# Designing an antibody Fv against a RyR domain-containing protein

The target is a RyR domain-containing protein from Actinomycetes, or possibly one domain of it.

Target sequence: MSGLTSVEIARVCHEANRALQVLEGDPAPSPAWDDAPHWQRASAVDGVRQAQAGATPAQLHEAWCEFKRAEGWTFGPVKDADARTHPCLIPYADLPQSQREKDAVFAAIVAALS

Starting Fv, numbered sequentially along each chain: VH: EVKLLESGGGLVQPGGSQKLSCAASGFIFDIGIMSWVRQAPGKGLEWIGEIIHESVGINYTPSLKDKFIISRDNAKNTLYLQMSKVRSEDTALYYCARRIIPMLLYWGQGTTLTVSS VL: DIVMTQAAFSNPVTLGTSASISCRSSKSTDDDEDDVIDYWYLQKPGQSPQLLIYQESEKFSGVPDRFSSSGSGTDFTLRISRVEAEDVGVYYCAQTDVFPITFGGGTKLEIK

Predicted structure:
Amino acid sequence: MSGLTSVEIARVCHEANRALQVLEGDPAPSPAWDDAPHWQRASAVDGVRQAQAGATPAQLHEAWCEFKRAEGWTFGPVKDADARTHPCLIPYADLPQSQREKDAVFAAIVAALS
Amino acid sequence: EVKLLESGGGLVQPGGSQKLSCAASGFIFDIGIMSWVRQAPGKGLEWIGEIIHESVGINYTPSLKDKFIISRDNAKNTLYLQMSKVRSEDTALYYCARRIIPMLLYWGQGTTLTVSS
Amino acid sequence: DIVMTQAAFSNPVTLGTSASISCRSSKSTDDDEDDVIDYWYLQKPGQSPQLLIYQESEKFSGVPDRFSSSGSGTDFTLRISRVEAEDVGVYYCAQTDVFPITFGGGTKLEIK
Repeated sequence: MSGLTSVEIARVCHEANRALQVLEGDPAPSPAWDDAPHWQRASAVDGVRQAQAGATPAQLHEAWCEFKRAEGWTFGPVKDADARTHPCLIPYADLPQSQREKDAVFAAIVAALS
Repeated sequence: EVKLLESGGGLVQPGGSQKLSCAASGFIFDIGIMSWVRQAPGKGLEWIGEIIHESVGINYTPSLKDKFIISRDNAKNTLYLQMSKVRSEDTALYYCARRIIPMLLYWGQGTTLTVSS
Repeated sequence: DIVMTQAAFSNPVTLGTSASISCRSSKSTDDDEDDVIDYWYLQKPGQSPQLLIYQESEKFSGVPDRFSSSGSGTDFTLRISRVEAEDVGVYYCAQTDVFPITFGGGTKLEIK
């Protein structure tokens, strides 16, 4: 077997995103992969599998929005888990540059390691 | 609003074939992970398998692999389950489900397949 | 395959009292360095299954606060405080870490 598994690729993507969060001064970066809750690791693995099957960053974003809306989340300018509002519940094209850059890094890693 | 509607059930004789369909709307179907789950009368839930794309990402419960073929037509937003050589134990309510994150979040109402002579 | 084991029936409960439903996996659904992973579904009479609890006792939107889960290793418990008539149905535990995805046999909650 010469390729990496979806889990191994997801781990790289997760750690790259964590590094970007630190560089941007995020006050609450994601935990390290081994400390991340199962849902977060499973979500990353599914994202890798979908990207490998041809999903674009915009399609992945819309799938994420679908889940959040099903959980009762709506748009709000500040992430607030108590109110279930999130600033990224907007069209992909309207996302801040920094968020689209993180999505581009994710896609590049998946393409390189697949 | 996500909607999943199964069809194609009914009465089939042992040894026969049947193809079930699931019409989907309210989400981006092309990349959606779709599953089939069945429930025999008075029994629990049994995962049959899933499919990520029309030609890749197909996984089955091993004991069912030779009997069932999961496929999808993304242009028609439709998931399929082709069954062959059906037996009485294949009598069940067959659910279409969408997997988001690691869980089966959205379920259809199911379509009943009855296998009897 | 990971086998998820549940008793077919809970002890019948009086409305307003607590119920517990147990589930056991044949293997840990995760490595020994991670949190307990359990997924719980409710199938009300005549309805499709619906998600109640996903990973680490997180409740899905609209699930009442009286539902909770706990567990470690291979043993998981769903708890329902102050059982209501609408809670009647069959409760399934499930795992999705290892294919094939497997469900427990279901535990029917009965009201006396």

Nothing here was measured: every structure and every effect on binding is a model's prediction.

## The VL framework and the antigen-binding loops

What is the net effect on binding when the starting design is altered to give the VL Y54R variant?

A predicted net loss, so the starting design remains the parent sequence, the one on which variants are built. VL Tyr54, a framework residue, hydrogen-bonds to target Glu71. Arginine might seem a natural partner for glutamate, but the variant cannot be placed reliably on the target, so no new contacts explain the loss.

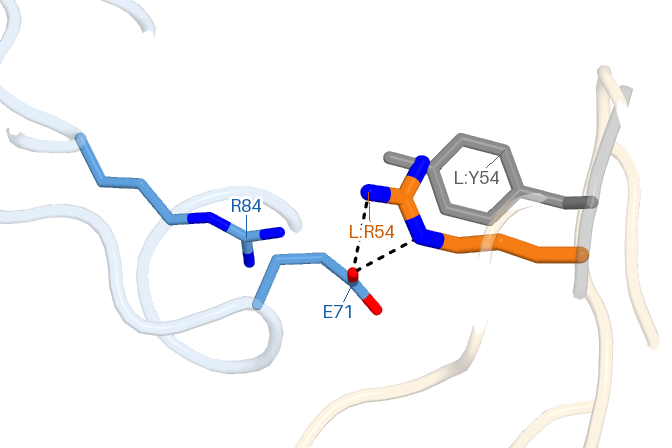
VL Y54R near target Glu71 and Arg84, with the old side chain in gray, the new one in orange and target residues in blue. Throughout, dashed lines are the polar contacts of just the one model drawn; some don't hold up in repeat predictions, and the text doesn't count them.

Is the variant with VH I52Q and VH I101Y a weaker or stronger partner for the target?

Weaker, the model suggests, and both substitutions are dropped. VH Ile52 in CDR-H2 grazes target Arg49 and Ala53, while VH Ile101 in CDR-H3 rests against target Ser43. The variant's position on the target is uncertain. Tyrosine may be too bulky or glutamine too polar, but their effects cannot be separated.

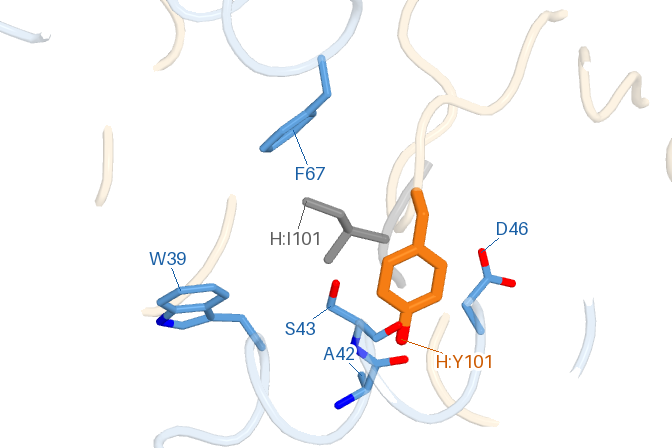
VH I101Y with target Trp39, Ala42, Ser43, Asp46 and Phe67.

Would VH E54N, VH P102F and VL T29N together tighten or loosen the grip on the target?

Tighten it, by prediction, and all three enter the parent sequence. In CDR-H2, VH Asn54 hydrogen-bonds to the backbone of target Ala53, where glutamate had no lasting partner. In CDR-H3, VH Phe102 keeps proline's contact with target Ala42 and also reaches Ser43, plausibly because its ring covers more of the helix. VL position 29 in CDR-L1 stays unengaged, and VL Phe99 loses its packing against target Arg49. The VH substitutions look the likelier contributors, though neither is tested alone.

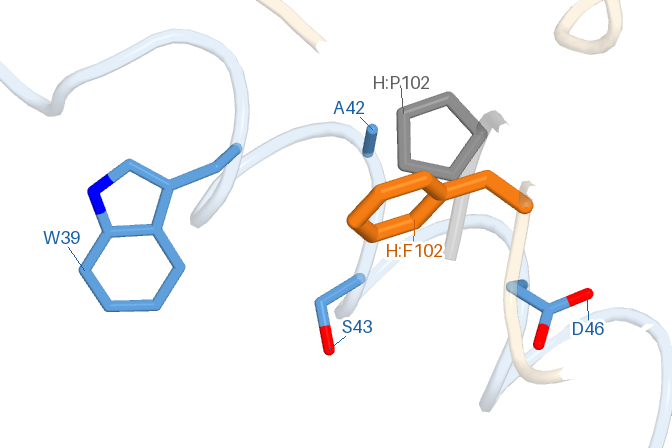
VH P102F with target Trp39, Ala42, Ser43 and Asp46.

What is the net effect on binding when the parent sequence receives VL E33N?

No net effect is predicted, and it is not kept. Neither side chain at this CDR-L1 position holds a contact with the target. Elsewhere, VL Asp97 gains a hydrogen bond to target His38 while VH Phe102 leaves target Ser43, shifts that may offset each other.

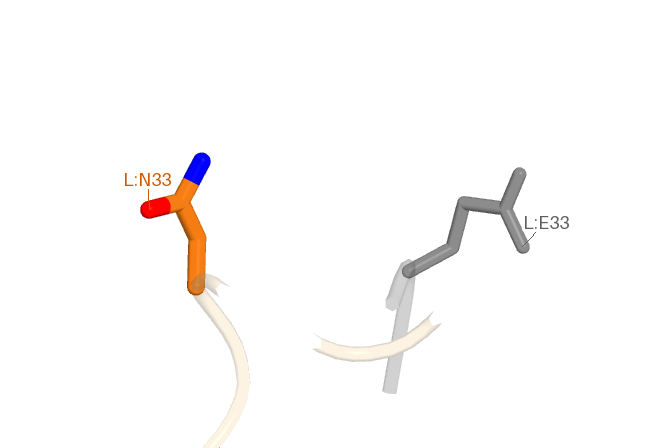
VL E33N, with the old binder laid onto the new pose and no target residue near enough to draw.

## CDR-H3 and the surrounding contacts

Is the variant with VH R98S, VH I101T and VL Y54N a weaker or stronger partner?

Apparently neither, in the model, so the parent sequence stands. The salt bridge from VH Arg98 to target Glu66 disappears, as do the contacts of VL Tyr54 with target Phe67 and Glu71. VH Thr101 touches only target Phe67, where isoleucine also met Ser43 and Asp46. New contacts may compensate: VH Tyr106 hydrogen-bonds to target Glu66, and VH Ile31 meets target Ala63.

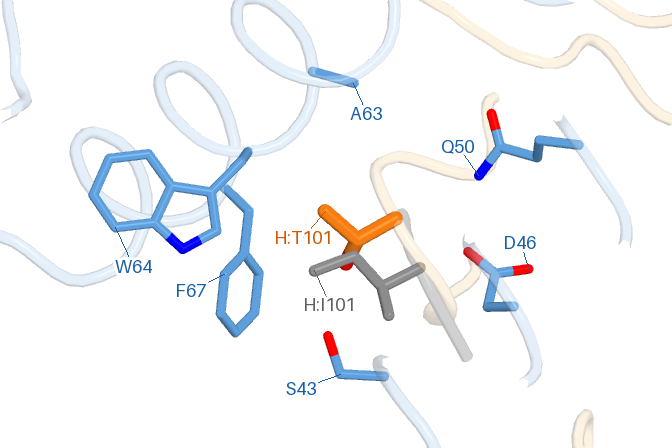
VH I101T with target Ser43, Asp46, Gln50, Ala63, Trp64 and Phe67.

Would VH I52L, VH I101V and VL E56M tighten or loosen the grip?

Neither is expected, and none is carried forward. VH position 52 shifts its packing from target Ala53 to Gln50. The shorter VH Val101 retains target Ser43 and Phe67 but loses Asp46. In CDR-L2, VL Met56 gives up glutamate's hydrogen bond and packing with target His38. These losses may be minor, or a gain may mask them.

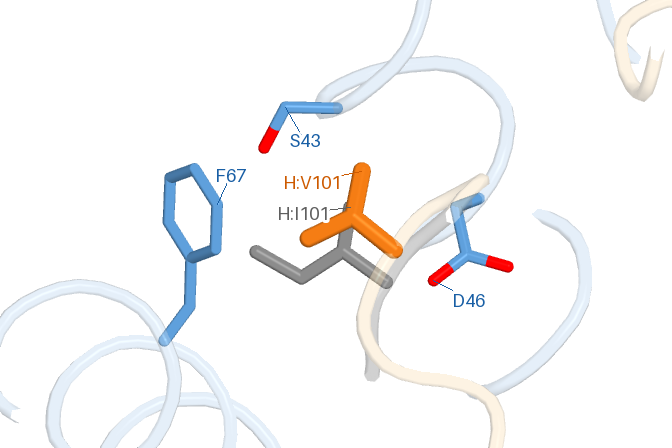
VH I101V with target Ser43, Asp46 and Phe67.

What is the net effect on binding of VH I100L?

None is predicted, so isoleucine stays. Both isomers lie against target Glu66 and Phe67, suggesting that this CDR-H3 site accepts either branching pattern in a nonpolar side chain. VH Ile31 gains contact with target Gln59, while VL Asp97 loses a backbone hydrogen bond to target Arg49.

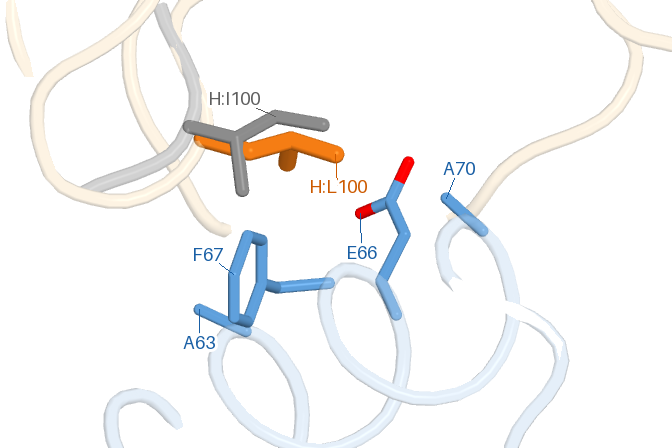
VH I100L with target Ala63, Glu66, Phe67 and Ala70.

Is the VL D34Y variant a weaker or stronger partner for the target?

Neither, it appears from the prediction, and aspartate is retained. VL Asp34 in CDR-L1 only brushes target Val7, whereas tyrosine lies against target His38 and hydrogen-bonds to it. Meanwhile, VH Phe102 loses target Ser43. An attractive new contact need not improve the interface as a whole.

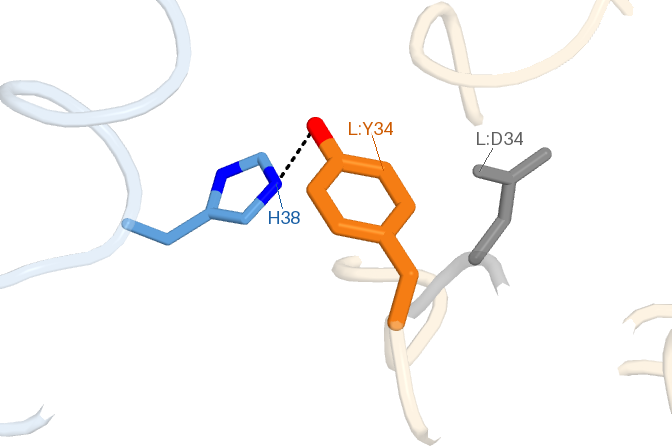
VL D34Y beside target His38, with the old binder laid onto the new pose.

Would VH R99V tighten or loosen the grip on the target?

Tighten it, the model predicts, and valine joins the parent sequence. VH Arg99 in CDR-H3 forms a salt bridge with target Asp46, while valine makes no persistent contact. However, VH Glu50 now pairs with target Arg49, VH Ile31 meets target Gln59, and VH Ile101 reaches target Ala42. VH Phe102 loses target Ser43, and VL Asp97 loses its backbone bond to target Arg49.

In the starting design, VH Arg99 sits close to the similarly charged target Arg49. Removing that bulky cation may let neighboring residues settle more favorably, outweighing the lost salt bridge.

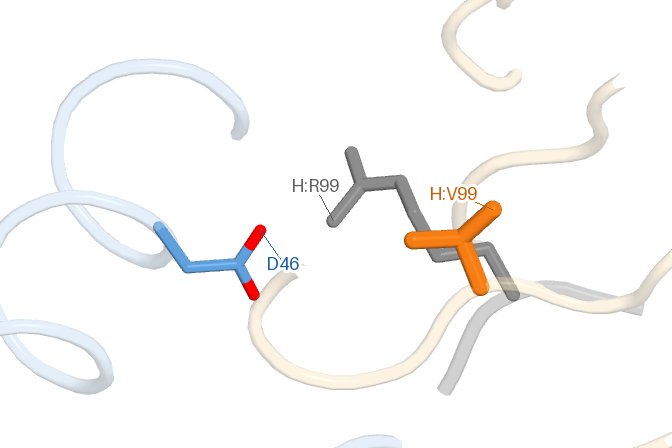
VH R99V beside target Asp46.

What is the net effect on binding when the parent sequence is altered to give the VL Y54F variant?

No net effect is computed, and tyrosine stays. Without the hydroxyl, the hydrogen bond to target Glu71 is gone, and the ring only skims target Trp39, Phe67 and Glu71. A salt bridge from VL Glu33 to target Arg11 also lapses. As with the variant containing VL Y54N, the hydrogen bond seems dispensable, so its loss alone is unlikely to explain the arginine result.

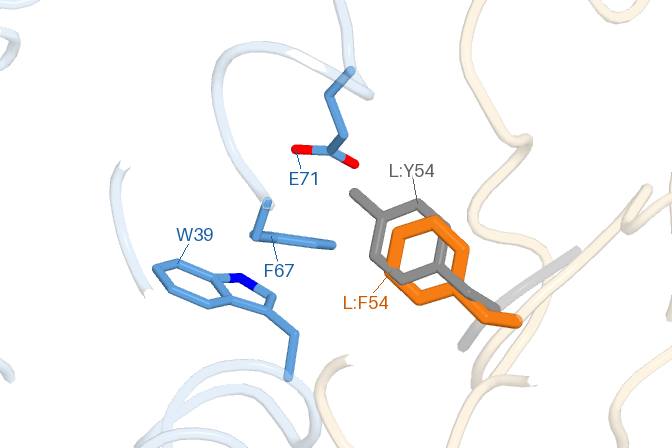
VL Y54F with target Trp39, Phe67 and Glu71.

Is the variant with VH M103F and VL E33L a weaker or stronger partner?

Much weaker, by prediction, and it is discarded. VH position 103 in CDR-H3 contacts target Phe67 either way, though a rigid ring may fit less well than flexible methionine. VL Leu33 removes a negative charge near target Asp34 but forfeits the salt bridge to target Arg11. The bridge from VH Glu50 to target Arg49 also breaks. The Arg11 bridge vanishes harmlessly in VL Y54F, which casts suspicion on the VH side without proving it responsible.

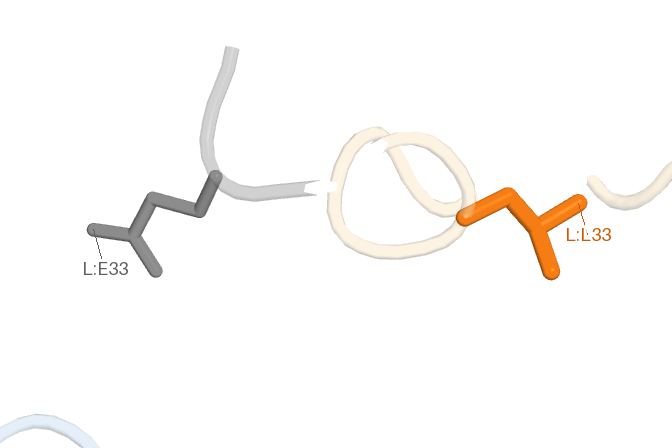
VL E33L, with the old binder laid onto the new pose and no target residue within drawing range.

## The CDR1 and CDR2 loops and their neighbors

Would VH I52L with VL Q55M tighten or loosen the grip?

A tighter grip is predicted, and both pass into the parent sequence. VH Leu52 keeps isoleucine's contact with target Arg49 but releases Ala53. In CDR-L2, VL Gln55 lies against target His38 and Trp39, whereas methionine lies against Trp39 and Ala42. A flexible nonpolar chain should suit that indole ring and methyl group, but this variant cannot show which substitution supplies the gain.

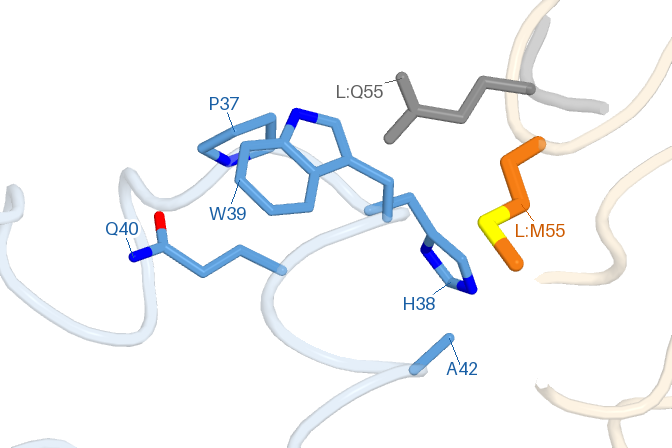
VL Q55M with target Pro37, His38, Trp39, Gln40 and Ala42.

What is the net effect on binding of combining VH I100K with VL E56M?

A large predicted loss, so neither is kept. VH Lys100 forms a salt bridge with target Asp46 and packs against Ala63 and Phe67, where isoleucine met Glu66 and Phe67. VL position 56 touches target His38 before and after. Since VL E56M also appears in an earlier neutral variant, lysine is the likelier cause: stripping water from a charge beside nonpolar residues may cost more than the salt bridge returns.

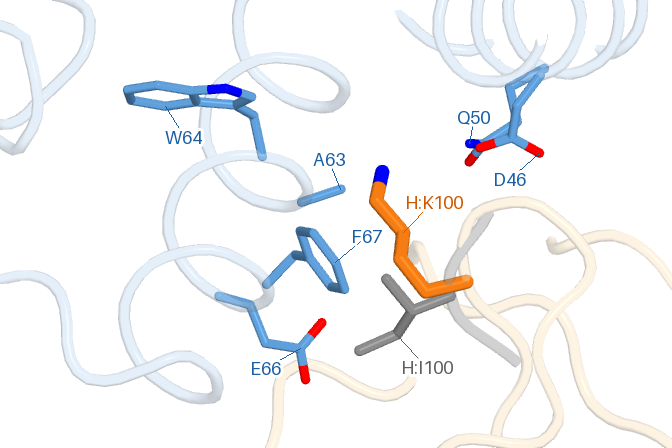
VH I100K with target Asp46, Gln50, Ala63, Trp64, Glu66 and Phe67.

Is the VH I33S variant a weaker or stronger partner for the target?

Stronger, according to the model, and serine is carried forward. In CDR-H1, isoleucine merely rests against target Gln50, while serine hydrogen-bonds to it. A small hydroxyl plausibly suits that polar amide and lets nearby residues approach. Consistent with this, VH Asp30 gains a backbone hydrogen bond to target Gln59, VH Ile31 reaches target Glu66, and VH Leu52 meets target Gln50.

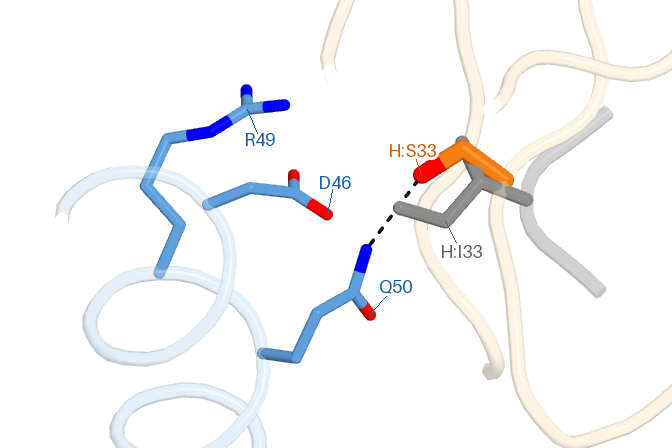
VH I33S with target Asp46, Arg49 and Gln50.

Would VL D32P tighten or loosen the grip on the target?

Likely neither, as modelled, and the parent sequence is unchanged. Proline removes a charge and restricts the backbone, but neither residue at this CDR-L1 position engages the target, which may be why it is tolerated.

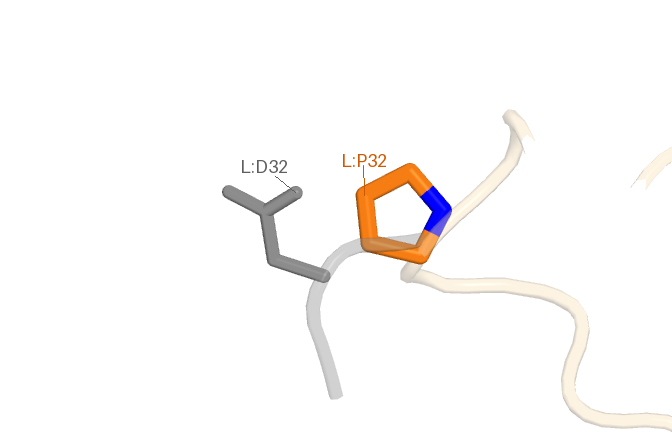
VL D32P, with no target residue close enough to show.

What is the net effect on binding of the reversion VL M55Q?

No net effect is predicted, so methionine stays. In this parent sequence it touches target His38, Trp39 and Ala42. Glutamine gives up Ala42 but hydrogen-bonds to the backbone of Trp39, apparently an even trade. This hints that VH I52L matters more in the earlier paired gain, although VH Ser33 has since changed the background.

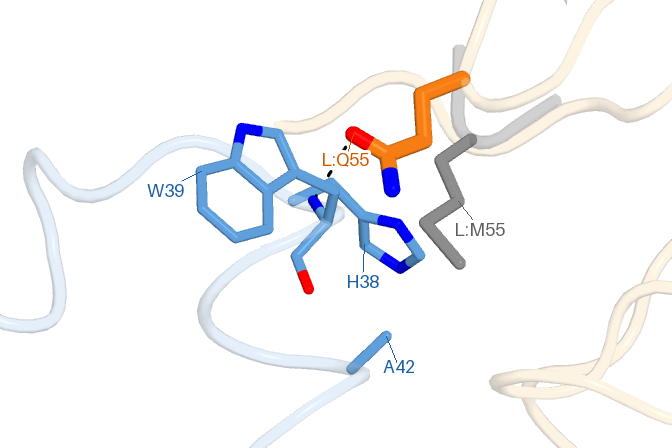
VL M55Q with target His38, Trp39 and Ala42.

Is the variant with VH L52I, VH Y106R and VL I37W a weaker or stronger partner?

Far weaker, the prediction indicates, and all three are dropped. VH position 52 moves from target Arg49 and Gln50 to Gln50 and Ala53. VH position 106 in CDR-H3 grazes target Ala70 with either side chain. In CDR-L1, VL Trp37 meets target Ala42 and Val45 in place of His38.

Elsewhere, VH Asn54, Ile100 and Leu105 gain packing, but VH Ile31 leaves target Glu66, and VH His53 loses its backbone hydrogen bond to target Gln50 and its contact with target Gly54. Bulky tryptophan may shift the whole Fv, though no single substitution can be blamed.

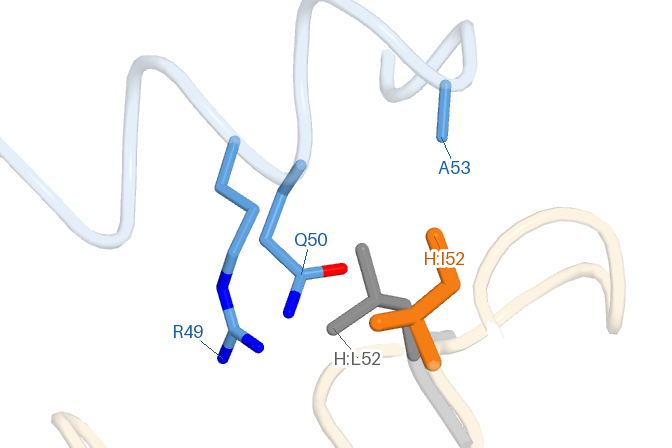
VH L52I with target Arg49, Gln50 and Ala53.

## The whole interface

The best design is the parent sequence as it stands after VH I33S. It carries VH I33S, I52L, E54N, R99V and P102F, plus VL T29N and Q55M. It is predicted to bind far better than the starting design, and its interface is modelled with confidence.

Final sequence: VH: EVKLLESGGGLVQPGGSQKLSCAASGFIFDIGSMSWVRQAPGKGLEWIGEILHNSVGINYTPSLKDKFIISRDNAKNTLYLQMSKVRSEDTALYYCARVIIFMLLYWGQGTTLTVSS VL: DIVMTQAAFSNPVTLGTSASISCRSSKSNDDDEDDVIDYWYLQKPGQSPQLLIYMESEKFSGVPDRFSSSGSGTDFTLRISRVEAEDVGVYYCAQTDVFPITFGGGTKLEIK

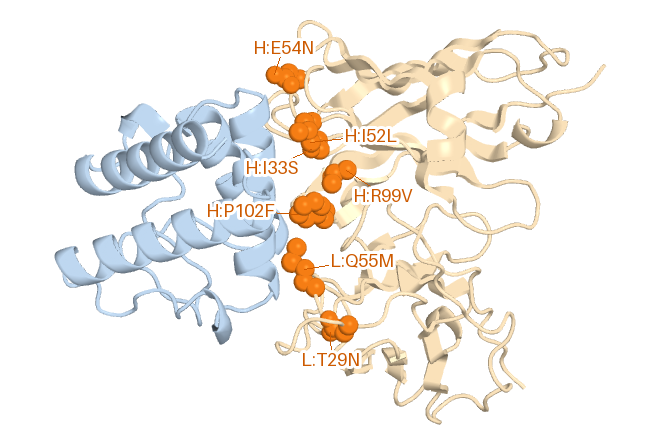
The final complex, with the target in pale blue, the binder in pale orange and side chains that differ from the start as orange spheres.

Around target Arg49, Gln50 and Ala53, the predictions favor hydrogen bonding mixed with compact packing: small, polar VH Ser33, acidic VH Glu50, aliphatic VH Leu52, and hydrogen-bonding VH His53 and Asn54. At VH position 99 they prefer valine to arginine.

Against target Ala42, Ser43 and Phe67, they favor a nonpolar CDR-H3, with isoleucine or leucine at VH position 100 followed by Ile101, Phe102 and Met103. Support for VH Leu52, Asn54 and Phe102 comes only from combined substitutions.

Target His38 and Trp39 are covered by VL Ile37 and either methionine or glutamine at VL position 55, while VH Ile28 and Ile31 lie against the helix bearing target Glu62. The polar links from VH Arg98 to target Glu66 and from VL Tyr54 to target Glu71 appear replaceable.

The predictions disfavor arginine at VL position 54. With less certainty, because each comes with other substitutions, they also argue against lysine at VH position 100 and against large aromatic replacements at VH positions 101 and 103 or VL position 37.